A threonine on an exposed loop of the target, a bacterial EndoU nuclease domain-containing protein, was surrounded by four side chains of the starting 75-residue minibinder. Changes in binding described here were predicted rather than measured, as were all structures.

Target: MQAQDFSPEGAGMSSGDLNWDKVVSKKGETRIDHVNRHSTPNPQRTTHGVFNGNPQDIINQAWKNKGNVVPIDDGMGGKIYNIPYKNAGYESGSINAGAKMDYITIIVVDGTNDVIAAFPSFGDYVK

Starting binder: MVEEIVEELYEKLRRKVRGVKSMEAFLDLLDEAQDLFIAEKKGLSPEELPEFERLFVEVLYEIKRIFREIRRRRQ

Predicted complex (target, then binder):
Amino acid sequence: MQAQDFSPEGAGMSSGDLNWDKVVSKKGETRIDHVNRHSTPNPQRTTHGVFNGNPQDIINQAWKNKGNVVPIDDGMGGKIYNIPYKNAGYESGSINAGAKMDYITIIVVDGTNDVIAAFPSFGDYVK
Amino acid sequence: MVEEIVEELYEKLRRKVRGVKSMEAFLDLLDEAQDLFIAEKKGLSPEELPEFERLFVEVLYEIKRIFREIRRRRQ
Repeated sequence: MQAQDFSPEGAGMSSGDLNWDKVVSKKGETRIDHVNRHSTPNPQRTTHGVFNGNPQDIINQAWKNKGNVVPIDDGMGGKIYNIPYKNAGYESGSINAGAKMDYITIIVVDGTNDVIAAFPSFGDYVK
Repeated sequence: MVEEIVEELYEKLRRKVRGVKSMEAFLDLLDEAQDLFIAEKKGLSPEELPEFERLFVEVLYEIKRIFREIRRRRQ
């Protein structure tokens, strides 16, 4: 019984940091690879946000500074955070090409900080 | 015609969204939808593209609406 009281939960883990390595596709694609799709434009799509800077740095900064943002429960084991982030990126898709995006959407596995997806947005993703 | 292509895309995506069990699966479906949109554009004339795009955007809104309904029923 007592040995269980000494769980090393505080040993070197930073509470609240995103985990980039837990959600891996069947082909082994990491979430870093997935979010890096948003480092280049894709005008062939109707929508495709592009970060104004390094995606992982921006996403981690937005997460760190999310404050009291209330996430949306996706009902399927995920939580959606629409975090204000001035000039986070721009729309590269054909609908509203060039429009400024002032939010970062971050989606994690419910009850965890395990990243499913993250991208710049207009702040109304999956409402 | 453009309308037929869009209707076939919609029927395919509608059936698939009903089977979505996770947020990751839903995002994958949206990526698939975009891949299909890009592929279908290759067979269209420049005059057809604006209407095709407009109709496809409507399909995406409907697919997202269906997902939100599924989410609400799970609450």

That threonine, T46, touched Q34 and F37 of the binder's second helix and F56 and V57 of its third. Each mutant was made from the best design so far, called the template, and compared with it.

## E24L

As a result of E24L, predicted affinity increased. On the binder's second helix, E24 had only grazed target V23, R31 and I116, whereas leucine packed against V23 and I116. A nonpolar side chain probably suited those two greasy residues better than a carboxylate. This mutant became the template.

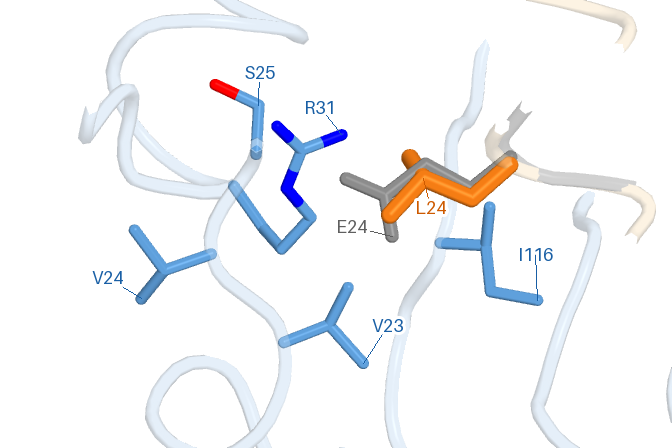
E24L near target V23, R31 and I116, with the old side chain gray, the new one orange and target residues blue. Here and below, any dashes link polar atoms that lie close in one sampled model; some don't hold up in repeat predictions, and the text doesn't count them.

## V57L

Against the target, V57L made for a worse predicted binder. Leucine touched target T46 and I95 as valine had, but binder L24 lost its packing on target V23. The longer side chain may have shifted how the binder sat, and valine was kept.

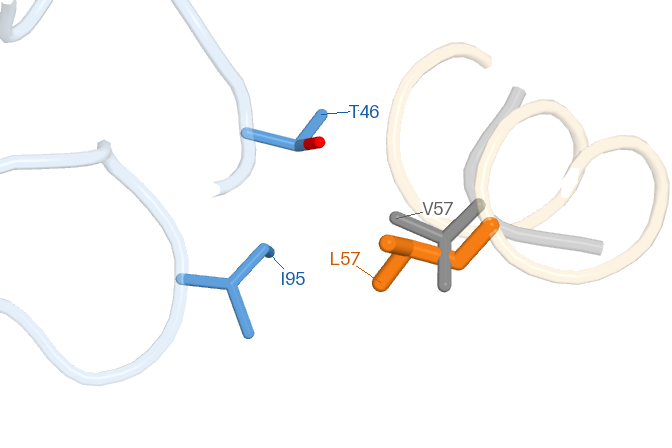
V57L beside target T46 and I95.

## K12Y+F37Y

K12Y+F37Y was computed to be favorable for binding. Position 12, on the first helix, had no lasting target contact before or after, and Y37 rested on target T46 as phenylalanine had. The contacts did not explain the gain, and neither replacement could be credited alone. Both joined L24 in the template.

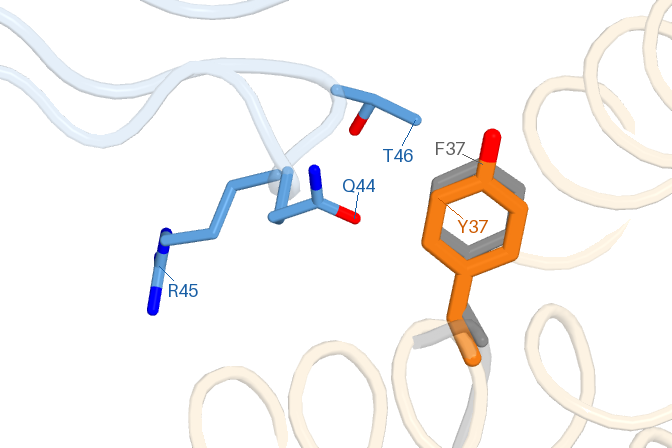
F37Y beside target Q44, R45 and T46.

## Y37N

Mutant Y37N, assessed against the target, showed a large loss in predicted affinity. Tyrosine had packed on target T46, but asparagine merely brushed Q44, R45 and T46. Binder L24 also lost target I116, and binder K41 lost a hydrogen bond to target Q44. A small amide apparently could not stand in for the broad ring.

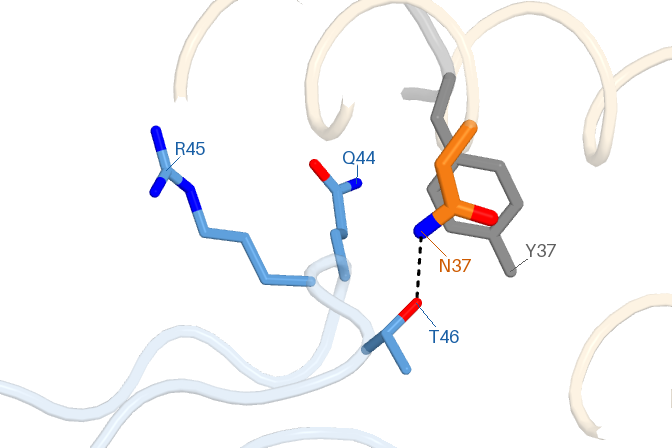
Y37N beside target Q44, R45 and T46.

## F67T

F67T probably made little difference to modelled binding. Threonine gave up the third-helix contact that F67 had made with target M76. However, binder F26 now packed on M76 and binder M23 formed a backbone hydrogen bond with it, which may have compensated. The template kept F67.

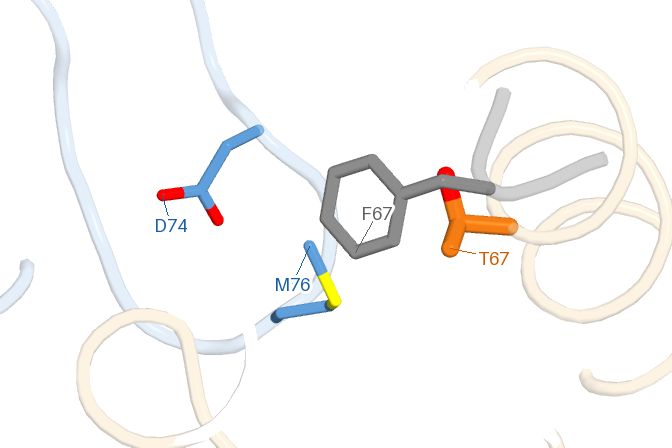
F67T near target D74 and M76.

## M23R+F67Y

With M23R+F67Y included, the binder was predicted to track the template closely. R23 kept methionine's packing on target D74 and I107, adding a salt bridge to D74 and a backbone hydrogen bond with M76. Y67 stayed on M76 and hydrogen-bonded to D74. The cost of stripping water from these polar groups may have offset the new bonds, and the pair was not retained.

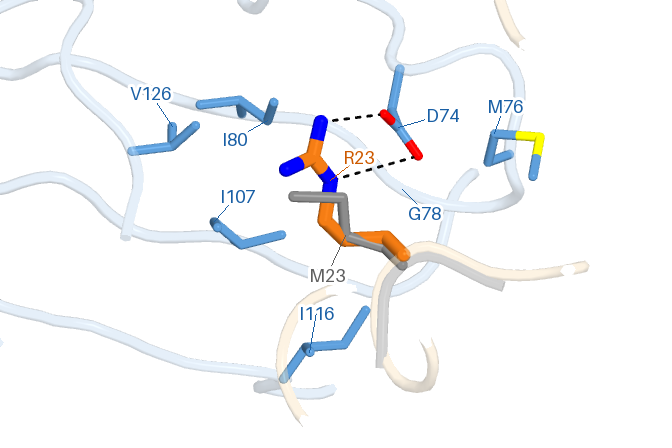
M23R near target D74, M76 and I107.

## F67R+R74I

As a result of F67R+R74I, predicted affinity held roughly steady. Both third-helix positions still touched target M76, R67 added a salt bridge to target D74, and binder L27 gained packing on target I107. Again an extra bond to D74 came without a net gain, so the template stood.

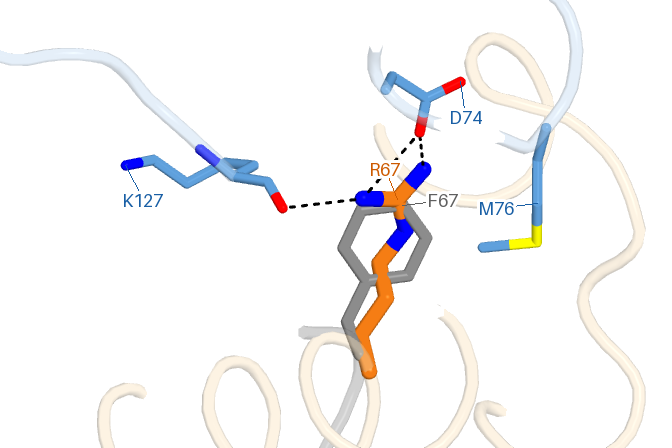
F67R beside target D74, M76 and K127.

## L27I

Against the target, L27I made for an essentially unchanged binder in the model. Both second-helix side chains lightly touched target I107, I116, A117 and Y125, and isoleucine also grazed H34. Hydrogen bonds appeared between the backbones of binder M23 and target M76, and between binder D31 and target H34. Such a loose fit seemingly accepted either isomer, and leucine stayed.

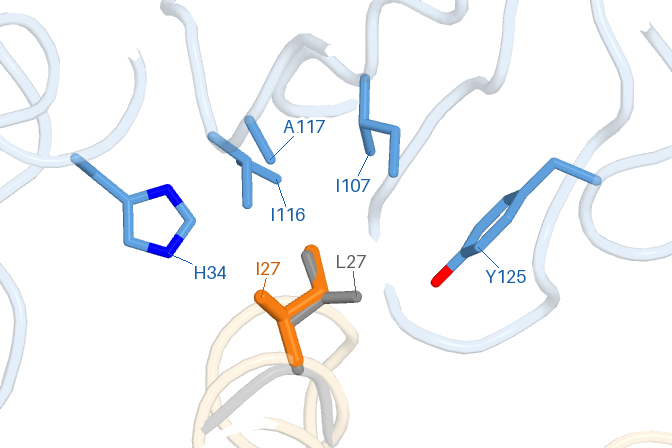
L27I among target H34, I107, I116, A117 and Y125.

## D31L+I70M

D31L+I70M was predicted to be strongly unfavorable for binding. Binder D31 had formed salt bridges with target R37 and R45, and I70 had packed on target M76. The mutant could not be placed reliably, so its contacts were unknown. Leaving two arginines without their acidic partner was a plausible cause, though I70M might have contributed.

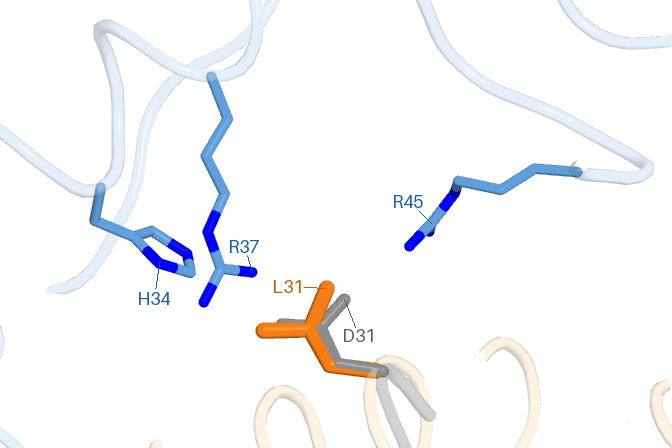
D31L, laid onto the template's pose, near target H34, R37 and R45.

## Y37T

Mutant Y37T showed a large loss in computed affinity for the target. Threonine hardly reached target T46. Binder Q34 traded one T46 hydrogen bond for contacts with target T47, binder V57 left T46, and binder K41 lost a hydrogen bond to target Q44. As with asparagine, removing the ring seemed to unsettle the grip on this loop.

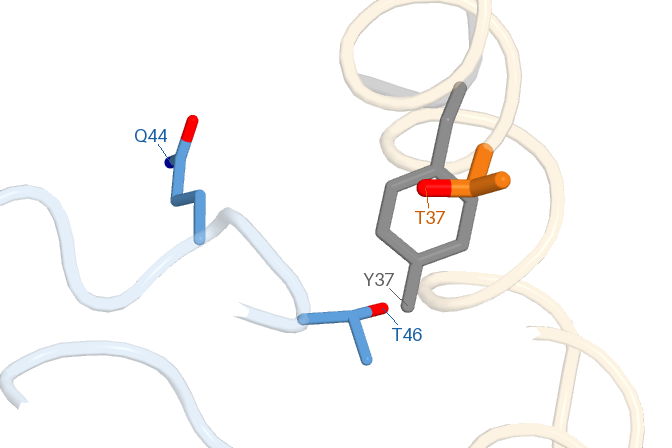
Y37T beside target Q44 and T46.

## Q34M+L60Q

Q34M+L60Q probably impaired binding, according to the model. Methionine preserved packing on target R45 and lay against T46, but lacked glutamine's hydrogen bonds to the T46 backbone and side chain. On the third helix, Q60 hydrogen-bonded to T46, which leucine had only skimmed. That bond may have been a poor substitute, although the two replacements were not separated.

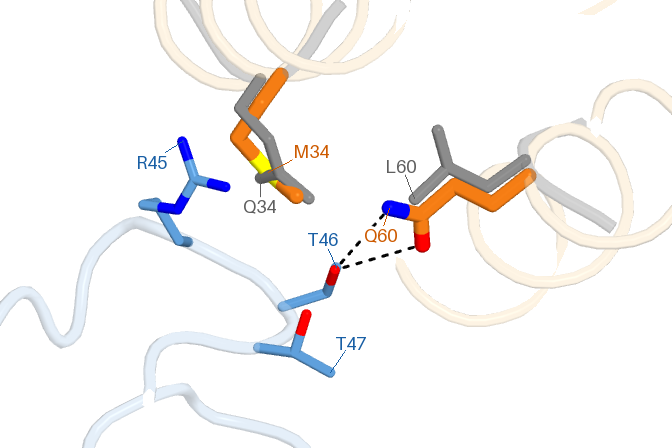
Q34M+L60Q around target R45, T46 and T47.

## Y37F+V57Y

With Y37F+V57Y included, the binder was expected to fall far short of the template. F37 still packed on target T46 and added R45, while Y57 kept target I95 but lost T46. Binder R68 and R71 picked up target V126 and D73, respectively. Since earlier templates had carried F37, excess bulk at 57 was the likelier cause, consistent with V57L but unproven.

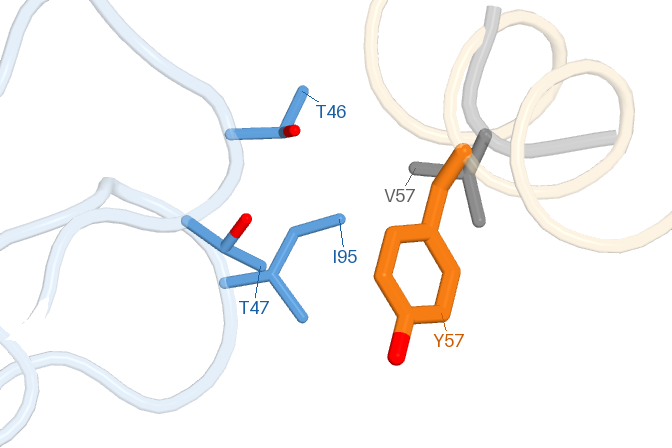
V57Y near target T46, T47 and I95.

## Q34R

As a result of Q34R, predicted affinity decreased sharply. Glutamine had packed on target R45 and hydrogen-bonded to T46, whereas the mutant had no trustworthy bound arrangement. Arginine is longer, cannot accept hydrogen bonds through its side chain, and would bring positive charge near target R37 and R45. Any of these could have disturbed the fit.

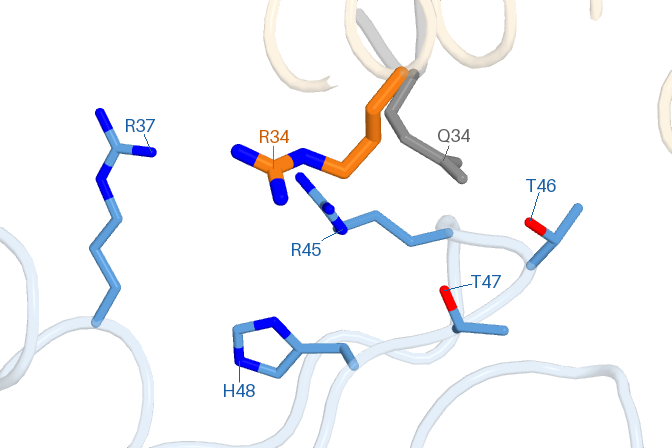
Q34R, laid onto the template's pose, near target R37, R45 and T46.

## V20L+K41N

Against the target, V20L+K41N made for a much worse predicted binder. V20, in a binder loop, had just touched target M76, while K41 on the second helix had hydrogen-bonded to the backbone and side chain of target Q44. The mutant's placement was too uncertain to interpret. Asparagine may have been too short to reach Q44, but V20L could not be excluded.

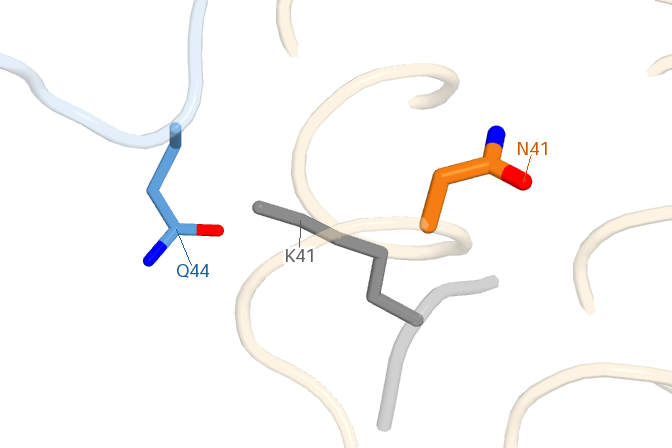
K41N beside target Q44.

## K21W+I38H

K21W+I38H was computed to be highly unfavorable for binding. Binder loop residue K21 had skimmed target M76, and second-helix I38 had packed against target Q44. No dependable complex emerged. Either a bulky tryptophan in the loop or a more polar ring against Q44 could have been responsible.

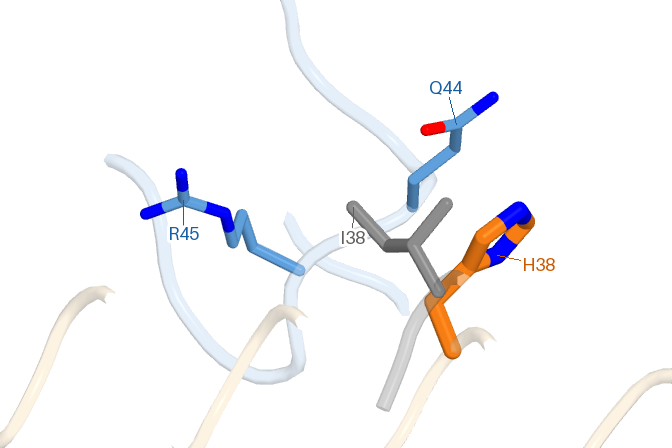
I38H beside target Q44 and R45.

## M23I+E53N

Mutant M23I+E53N showed a large loss in predicted affinity. I23 kept methionine's contacts with target D74 and I107, while third-helix N53 retained target I95 but lost glutamate's hydrogen bond to S94. Binder Y37 took up S94 and R45, and Q34 packed on T46, but K41 lost a bond to target Q44 and V57 left T46. This rearrangement may have been costly, though neither replacement could be blamed alone.

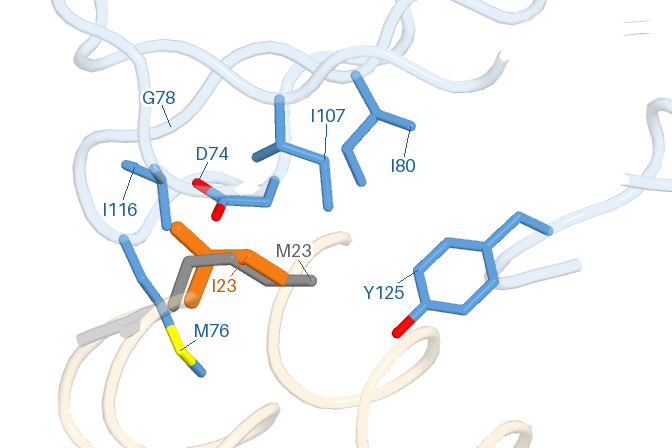
M23I near target D74, I80 and I107.

## The best design

The best design carried K12Y+E24L+F37Y. It had a confidently modelled interface and was predicted to bind far better than the starting binder.

Final binder: MVEEIVEELYEYLRRKVRGVKSMLAFLDLLDEAQDLYIAEKKGLSPEELPEFERLFVEVLYEIKRIFREIRRRRQ

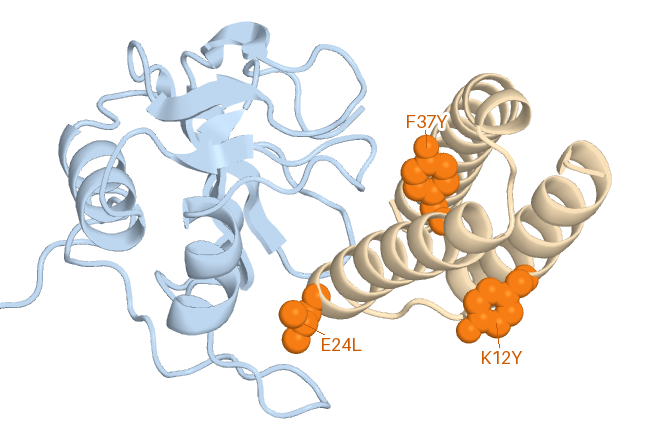
The final complex, with the target pale blue, the binder pale orange and the side chains that differ from the start as orange spheres.

## What the target wanted

The predictions favored a close grip on the target's Q44–T46 loop: a hydrogen-bonding glutamine at binder position 34, an aromatic ring at 37 and a compact valine at 57. They also favored leucine at 24, against target V23 and I116. Evidence from double mutants, being less direct, supported keeping acidic D31 for target R37 and R45, I38 and K41 for Q44, and E53 for S94.

Binder positions 23, 67 and 74, facing target D74 and M76, tolerated several replacements, but extra polar bonds there brought no predicted gain. The changes to avoid were small polar residues at 37, arginine at 34, larger side chains at 57 and, probably, loss of the charge at 31.